Student: How can a binder cover a greasy, mostly helical patch while accommodating the charged side chains around it? That is the problem posed by this bacterial PIN family toxin from a toxin-antitoxin system.

The target is: MRVVLDANVFASALIRPQGPPGTILALLLREQAFELVLSPVIVDEVQRVLRYPRVRKHLALSDDELDLWLVALEIVAVPVPGDLEVDVVAADPDDNKYLAAAVEGLADLVVTGDDHLLGMKAYEGLQIVRAREFLELLRQPSG

The starting minibinder is: SDEALAKKLFRGVMRLLMGDISWAEDLGPLSDNDMERIEKYLESREDLDPEKTKEIFEKFLELYRKVKSGELSQ

Tutor: Burying nonpolar surface generally favors association, while burying an unpaired charge costs energy. All structures and shifts in binding here are computed, and none is confirmed by measurement. Each round is compared with the parent sequence, the best design so far.

Student: What happens to binding if we change the binder's phenylalanine 10 to glutamate and aspartate 20 to isoleucine?

Tutor: Predicted binding gets far weaker, and the variant cannot be placed reliably. In the parent, Phe10 rests on target Ala72 and Ile75, and Asp20 pairs with target Arg30. Burying a charge and removing a salt bridge could both hurt.

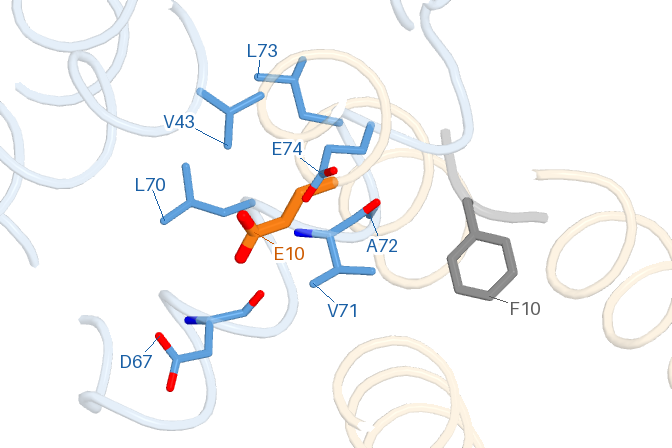
Phenylalanine 10 to glutamate, overlaid on the parent's pose near target Ala72, with the old side chain gray, the new orange and target residues blue. These views use one predicted model apiece and draw its polar contacts as dashes; the description keeps to bonds found in a majority of the models.

Student: Does methionine 14 to isoleucine make the binder less effective?

Tutor: No, it is predicted to be about equally effective. Both side chains touch target Leu29, Trp69, Ala72 and Leu73, suggesting that this patch accepts either nonpolar shape. Met14 stays.

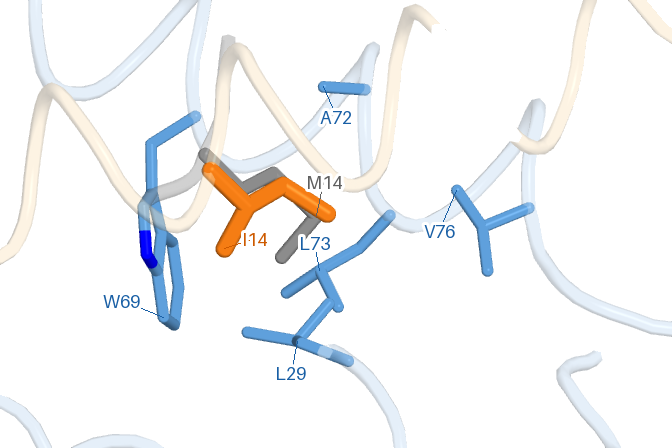
Methionine 14 to isoleucine, beside target Leu29, Trp69, Ala72 and Leu73.

Student: Do aspartate 47 to asparagine and isoleucine 56 to arginine hurt binding?

Tutor: Yes, the pair hurts predicted binding. Binder position 47 loses target Pro79, while position 56 trades target Val71 for a salt bridge to target Asp67. The new charge pair apparently cannot offset the losses.

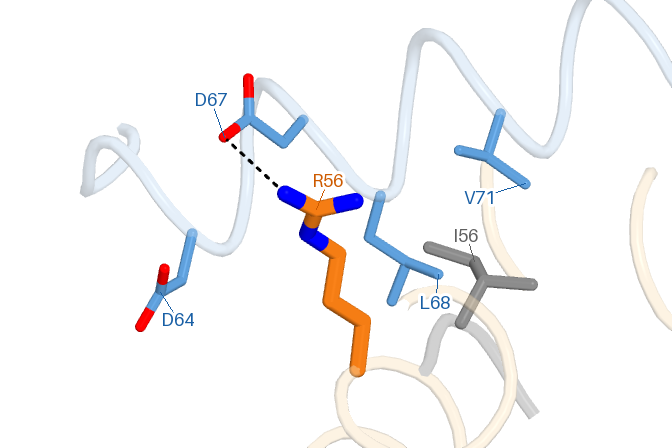
Isoleucine 56 to arginine, near target Asp67, Leu68 and Val71.

Student: How do valine 13 to tryptophan and aspartate 47 to tryptophan affect the bound state?

Tutor: The modelled bound state is greatly destabilised. Binder Trp13 still touches target Leu68, and Trp47 extends from target Pro79 to Val80 and Pro81. However, binder Leu17 loses target Leu68, and binder Lys59 its salt bridge to target Asp64. The added bulk may disturb neighboring contacts.

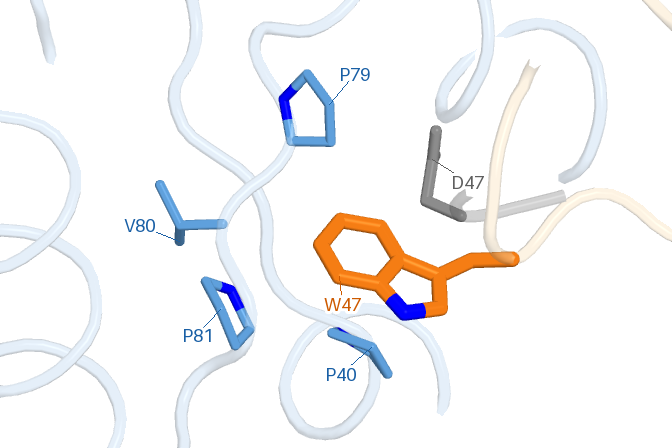
Aspartate 47 to tryptophan, beside target Pro79, Val80 and Pro81.

Student: Is the isoleucine 56 to alanine variant a poorer binder than the parent sequence?

Tutor: No, it is predicted to bind better and becomes the parent. Binder Ala56 keeps target Val71 but gives up target Leu68, which binder Lys59 now reaches. A smaller side chain may let the fourth helix settle more comfortably.

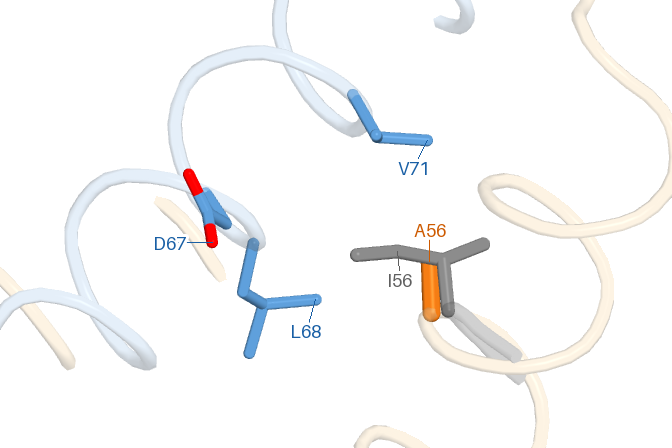
Isoleucine 56 to alanine, near target Leu68 and Val71.

Student: What happens with arginine 11 to proline and leucine 42 to serine?

Tutor: Predicted binding gets much weaker. Binder position 11 loses its hydrogen bond to target Gln32, and Ser42 only grazes target Ile75, where leucine was packed. Proline may distort the first helix and serine offers little nonpolar surface, but their effects are not separated.

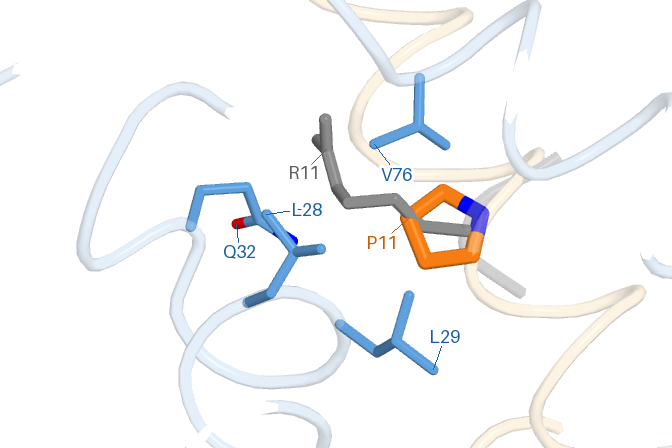
Arginine 11 to proline, near target Leu29, Gln32 and Val76.

Student: Does aspartate 26 to valine render the binder less effective?

Tutor: No, computed binding is about the same, so the parent stands. Neither side chain makes lasting contact with the target from this spot on the binder's second helix.

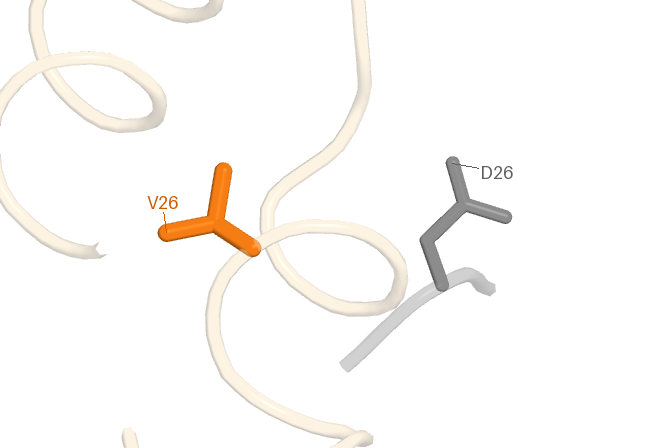
Aspartate 26 to valine, with the old binder overlaid on the new pose and no target residue near enough to draw.

Student: Do phenylalanine 10 to methionine and arginine 45 to isoleucine hurt?

Tutor: Yes, predicted binding suffers badly. Binder Met10 retains target Ala72 and Ile75. Binder Ile45 also touches Ile75, but cannot supply arginine's hydrogen bonding to the target backbone. Losing that bonding, the aromatic ring or both could be responsible.

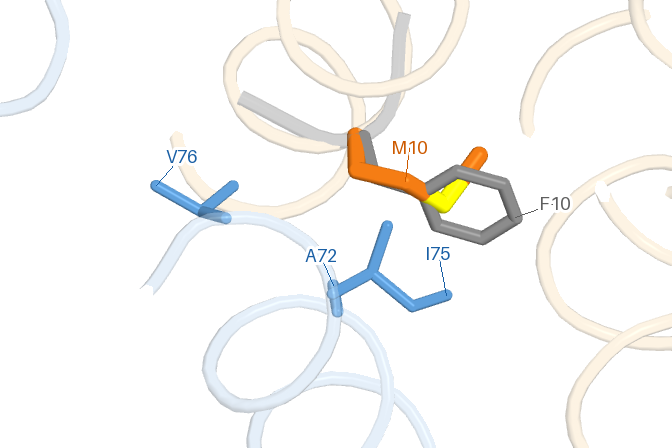
Phenylalanine 10 to methionine, beside target Ala72 and Ile75.

Student: How would you characterise the impact of lysine 59 to arginine?

Tutor: The modelled bound state is about as stable, and Lys59 stays. A salt bridge to target Asp64 gives way to packing and a hydrogen bond to its backbone, while contact with target Leu68 persists. It looks like an even trade.

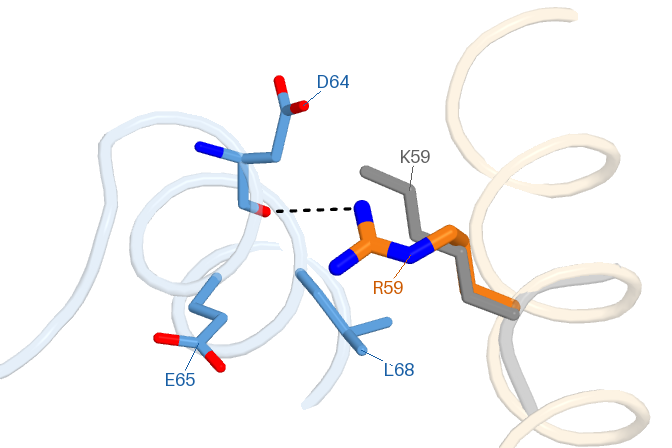
Lysine 59 to arginine, near target Asp64 and Leu68.

Student: Do lysine 7 to arginine and leucine 17 to arginine give a poorer binder?

Tutor: Yes, a far poorer one by prediction. Binder Arg7 still bonds to the target backbone but loses target Ile75. Binder Arg17 gains a salt bridge to target Glu65 but loses target Leu68, and binder Met18 leaves target Trp69. A charge may disrupt this nonpolar cluster, though neither change is tested alone.

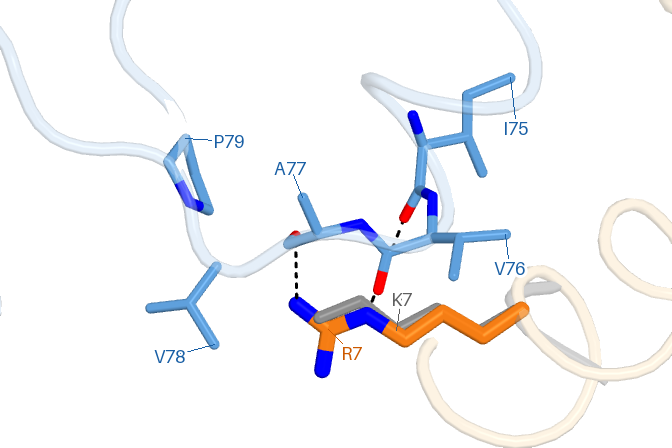
Lysine 7 to arginine, beside target Ile75, Val76 and Ala77.

Student: What if we go with lysine 7 to isoleucine?

Tutor: Predicted binding is roughly unchanged, so Lys7 stays. Isoleucine keeps target Val76 but loses target Ile75 and the hydrogen bond to the backbone of target Ala77, suggesting that this bond is dispensable.

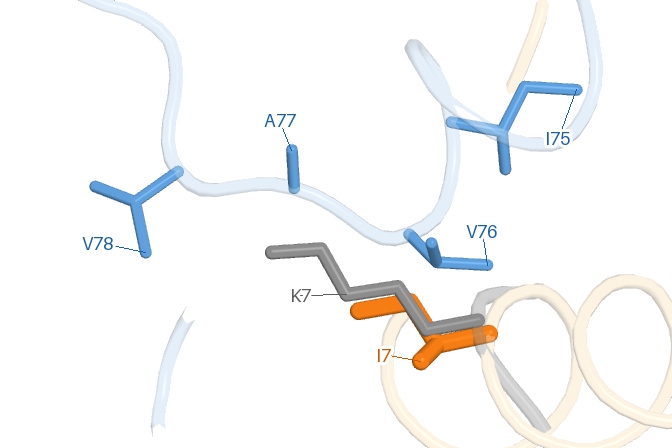
Lysine 7 to isoleucine, beside target Ile75, Val76 and Ala77.

Student: Does leucine 42 to methionine make the binder less effective?

Tutor: No, it is expected to bind about equally well, and Leu42 stays. Both lie against target Ile75, so either nonpolar chain seems adequate.

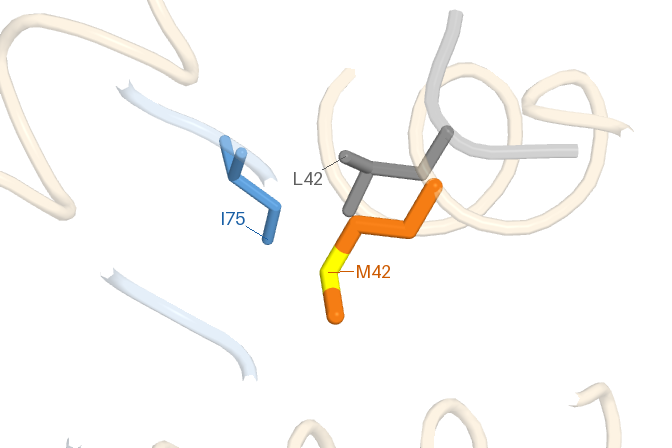
Leucine 42 to methionine, beside target Ile75.

Student: Do aspartate 26 to valine and phenylalanine 60 to valine together hurt binding?

Tutor: No, they help predicted binding, and both enter the parent sequence. Binder position 26 remains out of contact. Binder Phe60 has no steady partner on the target, and Val60 merely brushes target Leu68. Since Val26 alone makes little difference, the gain probably involves Val60, alone or in combination. The contacts do not explain it.

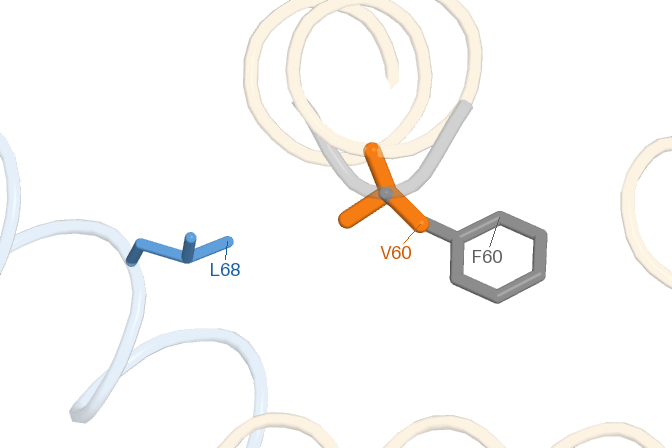
Phenylalanine 60 to valine, near target Leu68.

Student: How does arginine 11 to serine affect the bound state?

Tutor: Its computed stability is essentially unaltered, and Arg11 stays. Serine keeps target Leu29 while losing target Gln32 and Val76. The lost hydrogen bond alone is therefore unlikely to explain the round containing Pro11.

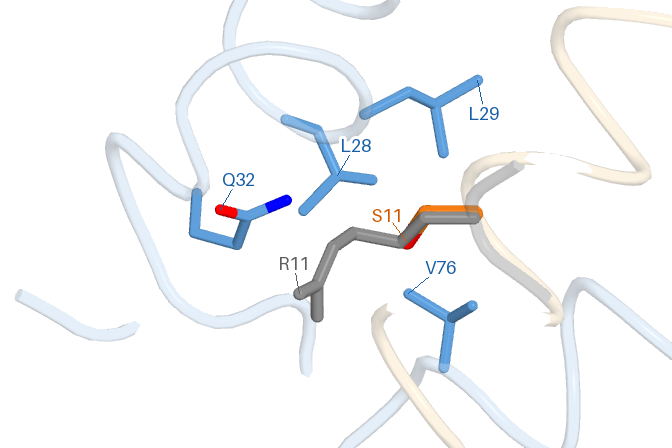
Arginine 11 to serine, near target Leu29, Gln32 and Val76.

Student: Is the valine 60 to isoleucine variant a poorer binder?

Tutor: No, it is predicted to be about equivalent, so Val60 remains. Both only skim target Leu68, and there seems to be room for the extra carbon.

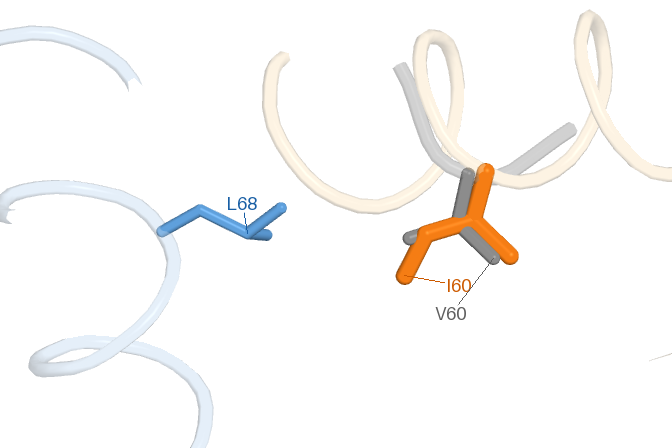
Valine 60 to isoleucine, near target Leu68.

Student: What happens with arginine 11 to lysine?

Tutor: Predicted binding hardly moves, and the parent stands. Lysine keeps target Leu29 and Val76 and bonds to the backbone of target Leu28 instead of to Gln32. Again, the particular polar partner appears unimportant.

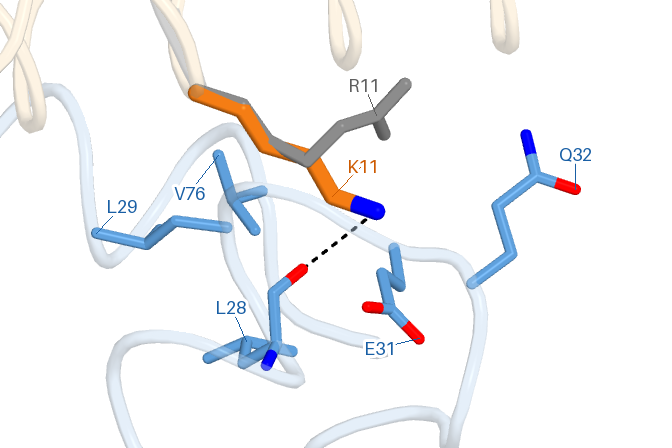
Arginine 11 to lysine, near target Leu28, Leu29 and Gln32.

Student: Do aspartate 47 to alanine and leucine 48 to tyrosine render the binder less effective?

Tutor: No, it is modelled as similarly effective, and neither is kept. Binder Tyr48 keeps target Glu74 and adds target Pro40, Val43 and a hydrogen bond to Asp44. Meanwhile, binder Ala47 loses target Pro79, and binder Arg45 swaps its bonds to the target backbone for a salt bridge to Glu74. Gains and losses may cancel.

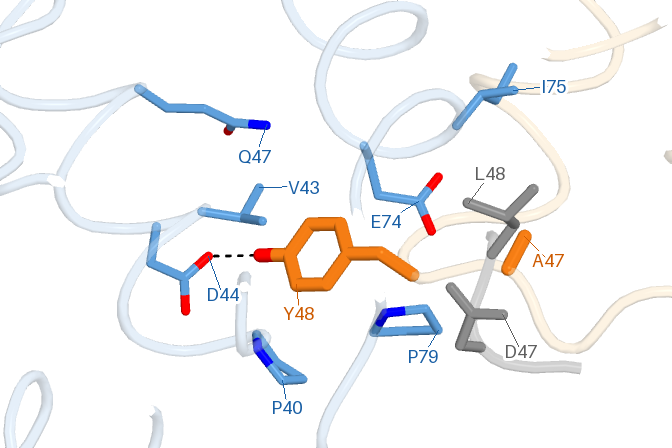
Leucine 48 to tyrosine and aspartate 47 to alanine, near target Pro40, Asp44, Glu74 and Pro79.

Student: Do alanine 6 to tryptophan and lysine 7 to glutamate hurt?

Tutor: Yes, they weaken predicted binding. Binder Trp6, like alanine, scarcely reaches target Ile75. Binder Glu7 loses target Ile75 and Ala77 and only grazes Val76. Since Ile7 is tolerated and packs against Val76, losing that packing may matter, but so may the reversed charge or the tryptophan.

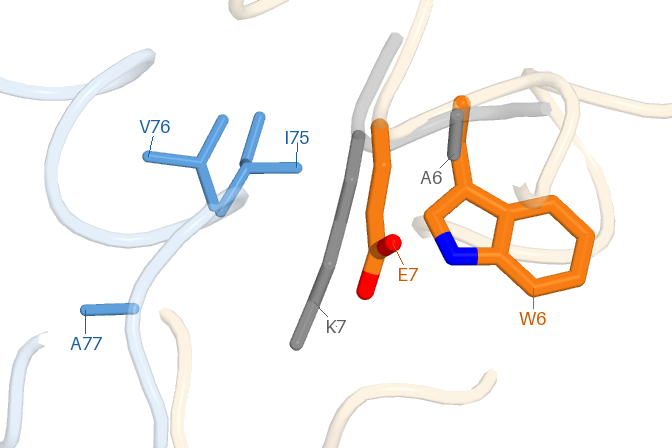
Lysine 7 to glutamate and alanine 6 to tryptophan, near target Ile75, Val76 and Ala77.

Student: Which design comes out best overall?

Tutor: The one carrying isoleucine 56 to alanine, aspartate 26 to valine and phenylalanine 60 to valine. It is predicted to bind far better than the start, with a confidently modelled interface.

Its sequence is: SDEALAKKLFRGVMRLLMGDISWAEVLGPLSDNDMERIEKYLESREDLDPEKTKEAFEKVLELYRKVKSGELSQ

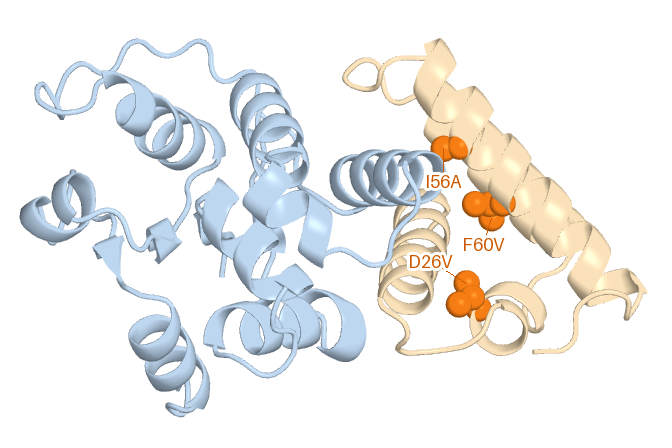
The final complex, with the target pale blue, the binder pale orange and the side chains that differ from the start as orange spheres.

Student: What does this target want from a binder?

Tutor: The predictions favor a nonpolar face on the binder's first helix, with Phe10, Val13, Met14, Leu17 and Met18 covering the patch around target Leu29, Leu68, Trp69, Ala72 and Ile75. Binder Leu42 adds packing, and Arg45 bonds to the target backbone. Isoleucine serves at 14 and methionine at 42, while positions 7, 11 and 59 allow some variety. On the fourth helix, they favor smaller side chains: alanine at 56 and, with Val26 present, valine or isoleucine at 60.

They disfavor variants with charge at binder positions 10, 17 or 56, proline at 11 with serine at 42, tryptophan at both 13 and 47, methionine at 10 with isoleucine at 45, or tryptophan at 6 with glutamate at 7. All these warnings come from paired changes, so individual blame is uncertain. Overall, the predictions favor a comfortable nonpolar fit over extra bulk or salt bridges gained at its expense.